# Mutating an antibody Fv against a DUF3077 protein

The starting design is an antibody Fv that sits mainly on the helices of its target, a DUF3077 domain-containing protein from Pseudomonadaceae.

Target sequence: MTGLDSDCKEALRYAIRNCPARTTGQLAAIDYAERAIRHGLNALSPLEQKTLALELGFWLTHYQRIQECSAPGPADVETAQTPALSPTSKID

Starting design: VH: EVQLVESGGGLVQPGGSLRLSCATSGFTFSDYEMSWVRQPPGKALEWLGFIDSRYFSYTTEYSASVKGRFSISRDNSQSILYLQMNTLRAEDSATYYCARSGDSNFGLEYWGQGTSVTVSS VL: DIVMTQSPSSLAVSAGEKVTMSCKSSQSLKLKFFGLQNLAWYQQKPGQSPKLLIYWASVRASGVPDRFTGSGSGTDFTLTINGVQAEDLAVYYCKQFYRGYTFGGGTKLELK

Co-folded model of the target and the binder:
Amino acid sequence: MTGLDSDCKEALRYAIRNCPARTTGQLAAIDYAERAIRHGLNALSPLEQKTLALELGFWLTHYQRIQECSAPGPADVETAQTPALSPTSKID
Amino acid sequence: EVQLVESGGGLVQPGGSLRLSCATSGFTFSDYEMSWVRQPPGKALEWLGFIDSRYFSYTTEYSASVKGRFSISRDNSQSILYLQMNTLRAEDSATYYCARSGDSNFGLEYWGQGTSVTVSS
Amino acid sequence: DIVMTQSPSSLAVSAGEKVTMSCKSSQSLKLKFFGLQNLAWYQQKPGQSPKLLIYWASVRASGVPDRFTGSGSGTDFTLTINGVQAEDLAVYYCKQFYRGYTFGGGTKLELK
């Protein structure tokens, strides 16, 4: 019963995909997130859960902002952030 | 070591324009979200906007107070952050800071020394 | 859109005393994932640039002394200084990062 709900798993997948994995903490948190998705939060110690939260919190916050800003408008999450520009060429 | 140095401040008349620069060193510039924050003399800090890292395609977000008048851009090859200020008003007089986010958090971990902008007749 | 209200606007205490200051947001700063609180605290000493003290409401930034403690959740947050030192003379700002950023108006700490 300590498993992740579907929305939390999607948030963790978003964080895994977007975290640059530059620091030892970020690398560890990615490993913890992958284990949590596969086996639930009880696969992690309390310290590992804390590390996961603190190191991926940036991307989890981004995920939540995107979900809250996306009205049911179709397929415009990334394009809504820069409606006149493609995602790979934005500069500002 | 991480360094941020603002420049380009000065005296400007109402309605004028000014471009501030923030020269950065000691980190991979394109990997970080960067913010501009101002502080009028004796007053509170006011966030003006940020420009995201390459991981979020350098999108910008602005406070309501400056949206439409100010724009943030970055030159990732030279590691310089810019603030273009147009249609300046007396209430835009302040010290302007650039700041860099942390690696995994929205804390503004590093700040420049600030550059002073005075808008007066 | 999110308003940050700090109180008191100023206070004066003797060195060694405990100081508590409040930051309230107009809406919850709680992330639905893992209970994270999207709130930071900054210290600005006279004539200096701001310095990050606390992020995620309660995590001290590198080099910040143990006497600084952040707490709170949702809309109500507290910065506590246990045993104020002379070098703690500053204005303290909270900042939300739930959506965009907003600084509070600041709490000025004076030593009497």

Binder residues carry HC (heavy chain) or LC (light chain), and residues without a prefix belong to the target. Numbering runs sequentially along each chain rather than following an antibody scheme.

CDR-L1 lays LC L31, F33, F34 and L36 on a largely nonpolar surface that includes C8, A11, L12, L41, L52, A53 and L60. Nearby, CDR-L2 rests on L54 and G57. HC F56 and F106 meet the helix around F58 and H62, while HC D31 and D103 form salt bridges with the loop residue R22.

All structures and binding outcomes here are predicted from models of the complex, not measured. Each mutant is built on and compared with the baseline, the best design up to that point.

## LC L36->H / V59->I

Is it true that LC L36->H / V59->I would leave predicted binding unaffected?

No, it drops sharply. In the baseline, LC L36 touches A53 and LC V59 touches L54. The mutant cannot be placed reliably on the target, so its contacts are unknown. A polar histidine may suit this nonpolar patch poorly, but either mutation could be responsible.

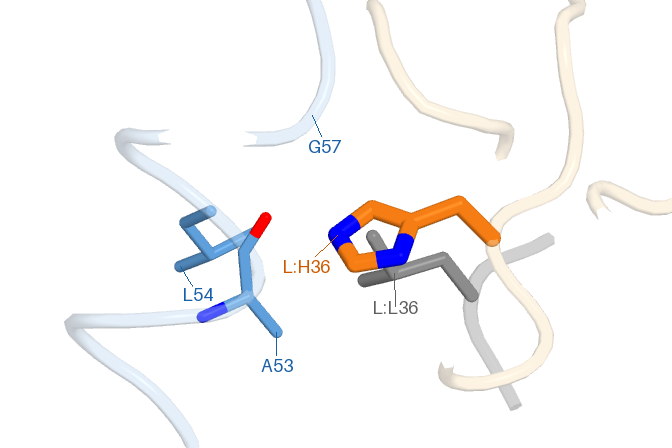
LC L36->H near A53, L54 and G57, with the old side chain gray, the new one orange and target residues blue. Here and below, any dashes link polar atoms that lie close in one sampled model; the text goes by what most predictions agree on, which may be fewer bonds.

## LC F34->Y

Is LC F34->Y expected to give a better, worse or equivalent binder?

A much worse one. LC F34 nestles among C8, L12, L41, L52, A53 and L60, and tyrosine keeps all but C8. Elsewhere, HC Y32 gains a hydrogen bond to R22 and HC D103 loses its backbone bond to Q26. Burying a hydroxyl in this greasy pocket is the likely cost.

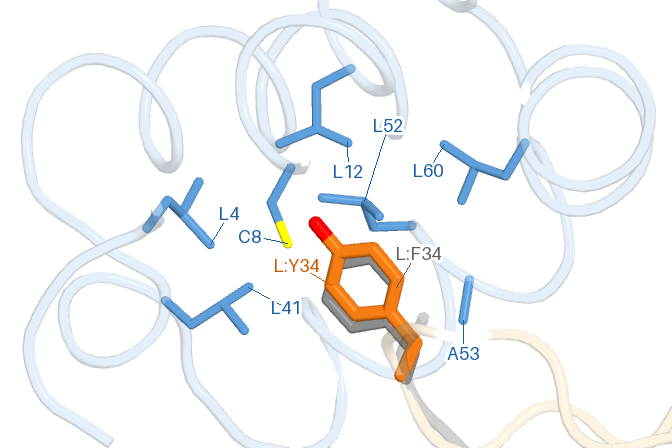
LC F34->Y among C8, L12, L41, L52, A53 and L60.

## HC F56->L

In what direction, if any, would HC F56->L move predicted binding?

Upward. Leucine in CDR-H2 covers F58, W59 and H62, just as phenylalanine does. Its neighbor HC Y55 now reaches W59, HC D103 changes how it bonds to Q26, and HC S104 loses a bond to the E55 backbone. The smaller side chain may let the loop settle more comfortably against these rings. This mutant becomes the baseline.

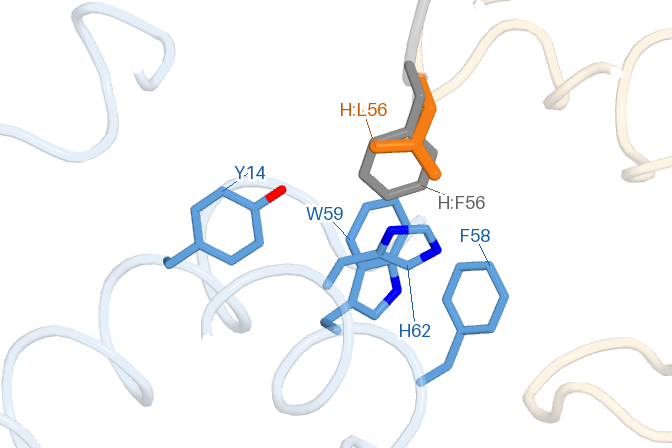
HC F56->L beside F58, W59 and H62.

## LC F33->N / N38->D

After LC F33->N / N38->D, does modeled binding go down?

Yes, a long way. LC F33 spans D7, C8, A11, L60 and Y63, whereas asparagine reaches only C8. LC D38 keeps the hydrogen bond to T61, and a new salt bridge from LC R99 to E68 does not rescue the mutant. Lost aromatic packing is a plausible cause, although the added charge at LC 38 may contribute.

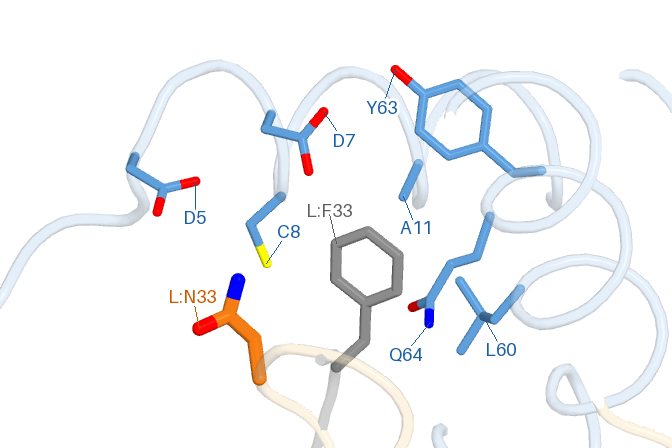
LC F33->N near D7, C8, A11, L60 and Y63.

## LC F34->L

Does LC F34->L improve predicted affinity?

No, it falls. Leucine holds L41, L52, A53 and L60 but falls short of C8 and L12. HC D103 also loses its salt bridge to R22 and a hydrogen bond to Q26. Together with the tyrosine result, this suggests that the pocket needs both reach and a nonpolar tip.

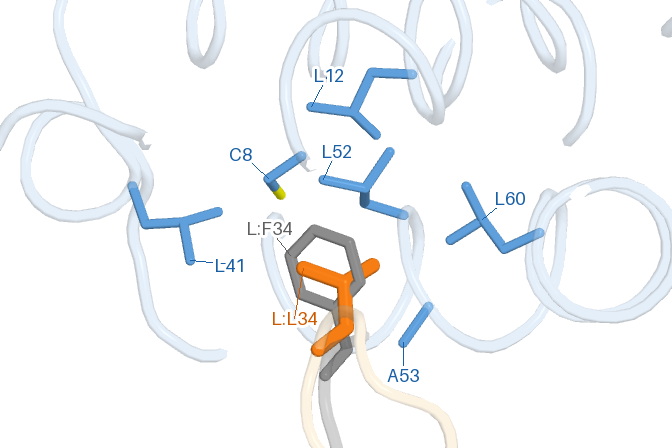
LC F34->L among C8, L12, L41, L52, A53 and L60.

## LC L31->Y

Would LC L31->Y leave predicted binding unchanged?

No, it falls steeply. LC L31 lies against the helix at L60, T61 and Q64. With tyrosine, the model finds no dependable arrangement of the complex. The ring may be too large for this spot, but there are no new contacts to confirm that.

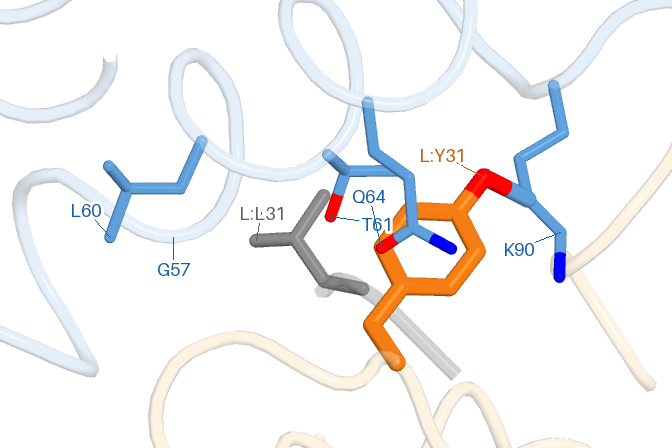
LC L31->Y near L60, T61 and Q64.

## HC D52->R / N105->G

Is HC D52->R / N105->G predicted to be better, worse or equivalent?

Better. HC D52 only grazes H62, and HC 105 only grazes F58 both before and after. The new arginine lies near R65, a like charge, so these positions offer no obvious explanation.

The gain may come from elsewhere: framework residue HC E61 forms a salt bridge with R65, and LC Y98 packs against T61 and R65, while HC F106 withdraws from H62 and R65. Neither mutation can be credited alone, and both join the baseline.

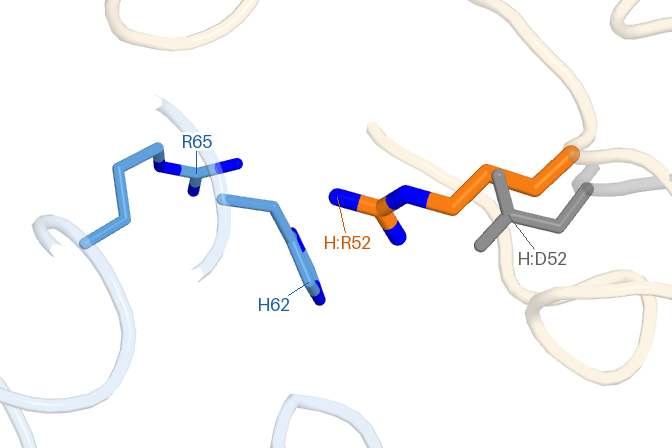
HC D52->R near H62 and R65.

## HC D103->E / LC F34->V

Which way, if at all, does HC D103->E / LC F34->V move computed binding?

Downward. HC D103 has a backbone hydrogen bond to Q26, while glutamate merely brushes R22. Valine at LC 34 retains only A53 and L60, and the binder shifts. An underfilled pocket would agree with the leucine result, though the two mutations are not separated here.

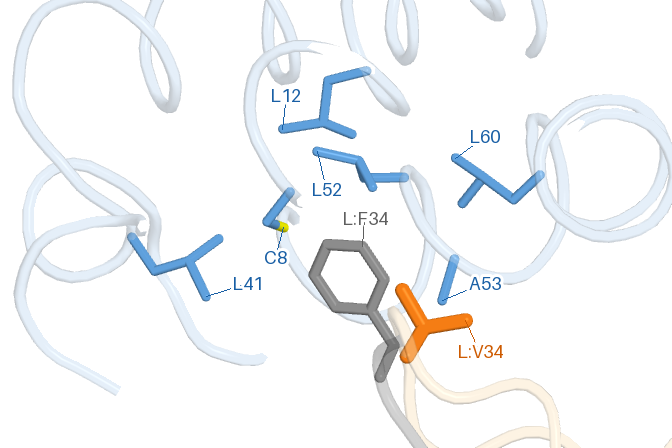
LC F34->V with C8, L12, L41, L52, A53 and L60.

## HC F106->V

Does HC F106->V lower predicted binding?

No, it raises it. In the baseline, this CDR-H3 phenylalanine touches F58 and T61, and valine touches only F58. The contacts do not explain the gain, though a compact side chain may ease crowding against the helix. The mutation is carried forward.

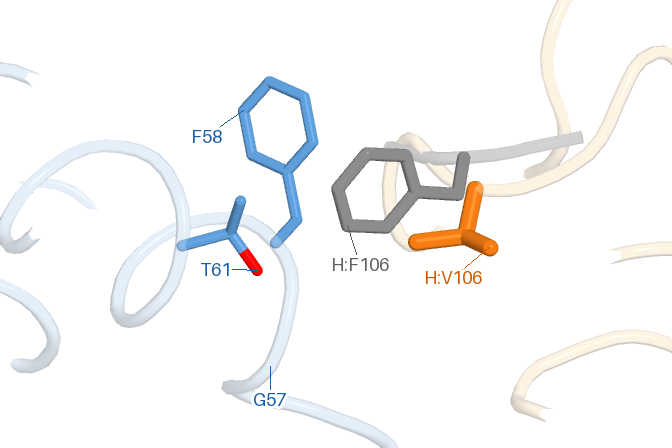
HC F106->V beside G57, F58 and T61.

## HC D103->Y

Would HC D103->Y strengthen modeled affinity?

No, it holds about steady. Tyrosine trades the backbone bond to Q26 for packing against T23, Q26 and E55, plus a hydrogen bond to E55. The binder shifts, however, so that HC D31 loses its packing on R22 and positively charged HC R54 approaches that arginine. Gains and losses appear to cancel, and the baseline keeps HC D103.

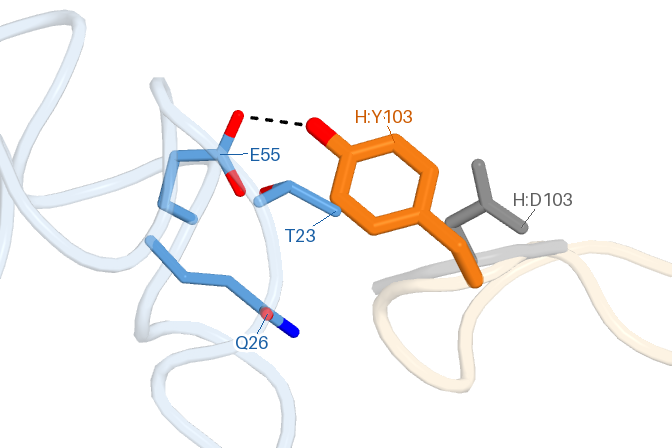
HC D103->Y near T23, Q26 and E55, with the old binder overlaid on the new pose.

## HC L56->F / LC F34->Y

Is it true that HC L56->F / LC F34->Y makes no difference to predicted binding?

No, it drops. The restored HC F56 meets the same F58, W59 and H62, but HC Y55 loses W59. As the binder shifts, LC Y34 lacks the contacts phenylalanine makes with C8 and A53. The result agrees with the earlier single mutants, which favor leucine at HC 56 and phenylalanine at LC 34.

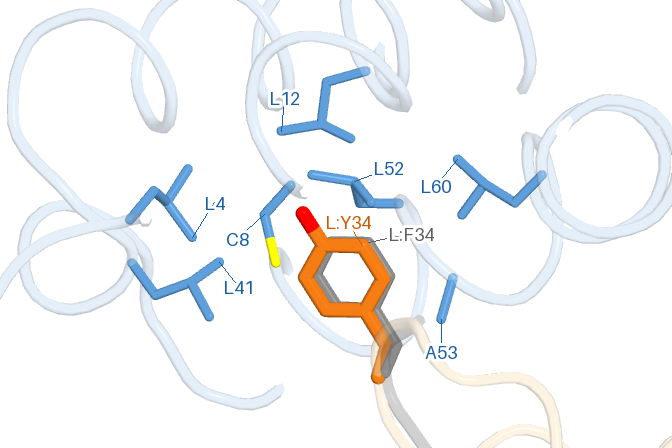
LC F34->Y with C8, L12, L41, L52, A53 and L60, the old binder overlaid on the new pose.

## HC E33->I / LC V59->T

Should HC E33->I / LC V59->T give a better, worse or equivalent binder in the model?

A far worse one. Isoleucine packs against F58, which HC E33 hardly reaches, and threonine keeps valine's contact with L54. Yet the binder moves, breaking the LC K32 salt bridge to D7, the LC F33 contact with D7 and the LC Y98 hydrogen bond to Q64. These distant losses may outweigh the local gain, but which mutation causes them is unclear.

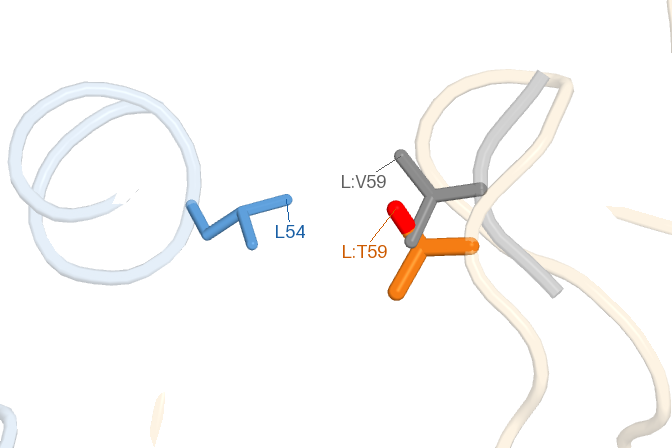
LC V59->T beside L54.

## HC Y55->K / LC Y98->M

Where does HC Y55->K / LC Y98->M take predicted binding?

It stays roughly level. Lysine gives up P20, keeps W59, touches N18 and bonds to the R17 backbone. In CDR-L3, methionine loses tyrosine's hydrogen bonds to Q64, R65 and E68 and makes only glancing contact, and the binder shifts. One mutation may offset the other, or both positions may be tolerant. Neither is kept.

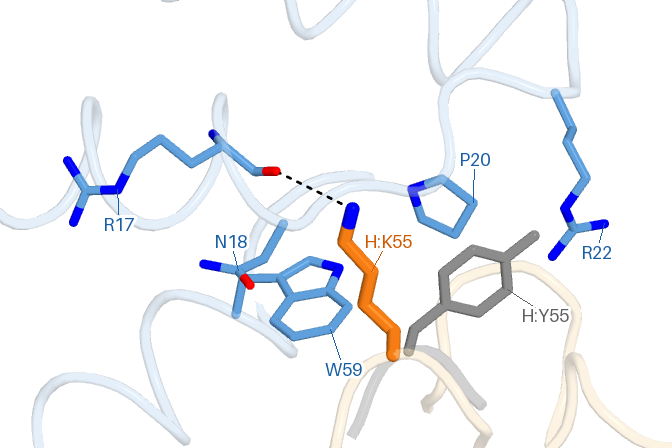
HC Y55->K near R17, N18, P20 and W59.

## HC L56->R / LC K32->L

Is binding expected to decline after HC L56->R / LC K32->L?

Yes, it declines. Arginine keeps W59 but loses F58 and H62. Leucine at LC 32 retains the backbone bond to Q64 and touches T82, but cannot form lysine's salt bridge with D7. The binder shifts, and the bridge from HC E61 to R65 also breaks. Putting charge on an aromatic patch and removing it beside an acid could each hurt.

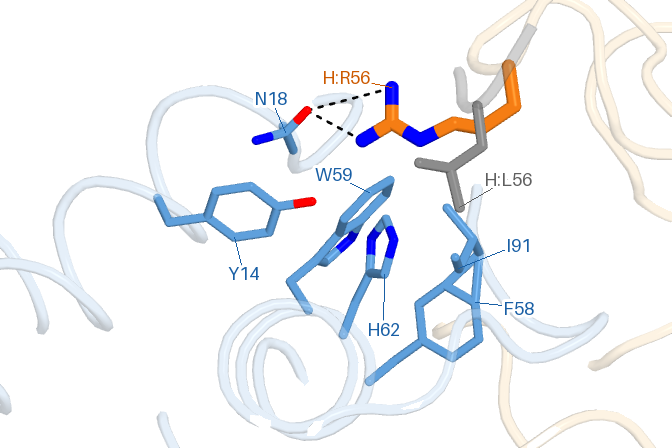
HC L56->R near F58, W59 and H62.

## LC F33->W

Does LC F33->W raise computed affinity?

No, it is essentially unchanged. Tryptophan keeps C8, A11, L60 and Y63 and exchanges D7 for Q64. This site seems to accept a larger aromatic ring without rewarding it, so the baseline keeps LC F33.

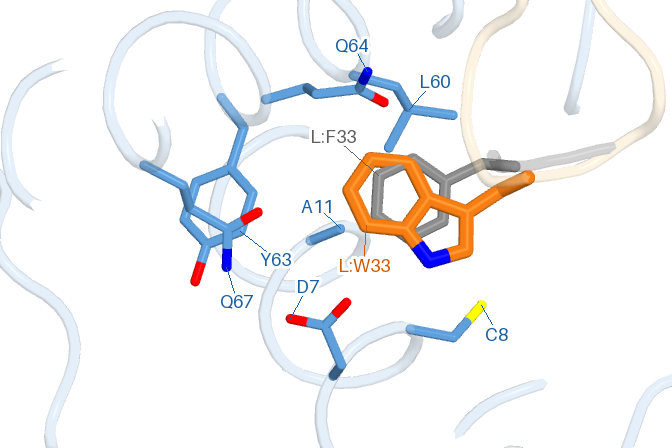
LC F33->W among D7, C8, A11, L60, Y63 and Q64.

## LC L36->F / F97->M

Would predicted binding be unaffected by LC L36->F / F97->M?

No, it falls a great deal. LC F36 extends beyond A53 to G57 and L60, while LC 97 only skims T61 as either residue. The binder shifts, with LC F33 losing L60 and LC F34 losing C8 and A53. The new ring may displace its neighbors, although an indirect effect from LC M97 cannot be excluded.

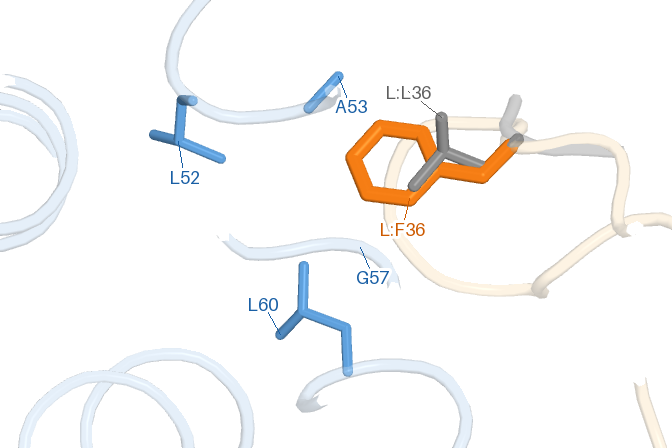
LC L36->F near A53, G57 and L60, with the old binder overlaid on the new pose.

## The resulting design

The best design carries HC D52->R / F56->L / N105->G / F106->V and an unchanged LC. It is predicted to bind far better than the starting design, with a confidently modeled interface.

Final sequence: VH: EVQLVESGGGLVQPGGSLRLSCATSGFTFSDYEMSWVRQPPGKALEWLGFIRSRYLSYTTEYSASVKGRFSISRDNSQSILYLQMNTLRAEDSATYYCARSGDSGVGLEYWGQGTSVTVSS VL: DIVMTQSPSSLAVSAGEKVTMSCKSSQSLKLKFFGLQNLAWYQQKPGQSPKLLIYWASVRASGVPDRFTGSGSGTDFTLTINGVQAEDLAVYYCKQFYRGYTFGGGTKLELK

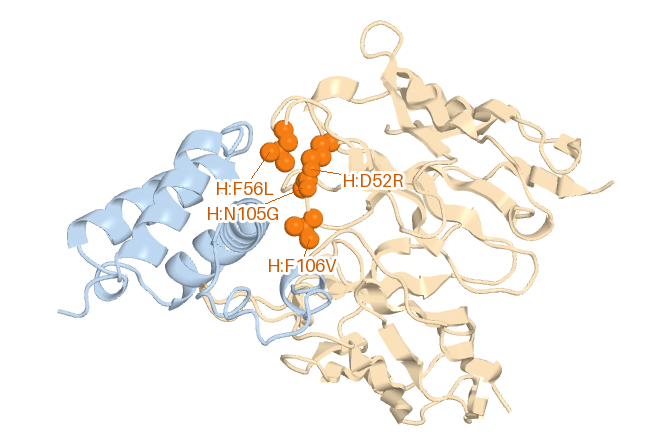
The final complex, with the target pale blue, the binder pale orange and side chains that differ from the start as orange spheres.

## What this target wants from a binder

The predictions favor keeping the nonpolar face of CDR-L1 intact. The pocket lined by C8, L12, L41, L52, A53 and L60 prefers phenylalanine at LC 34 over tyrosine or smaller aliphatic residues. LC 33 does well with phenylalanine or tryptophan over A11, L60 and Y63. Leucine is the best-supported choice at LC 31 and LC 36, though the evidence for LC 36 comes from double mutants.

Around F58, the models prefer modest aliphatic side chains to phenylalanine, with leucine at HC 56 and valine at HC 106. HC R52 and G105 are favored as a pair. At the edges, the best design matches charges, pairing LC K32 with D7, HC E61 with R65 and HC D31 with R22. LC Y98 bonds to Q64 and E68, although it may be replaceable, and HC 103 accepts aspartate or tyrosine.

The changes to avoid, on these predictions, are polar groups on the nonpolar patch, a smaller residue at LC 34, extra bulk at LC 31 and probably LC 36, and new contacts that come at the cost of dislodging CDR-L1.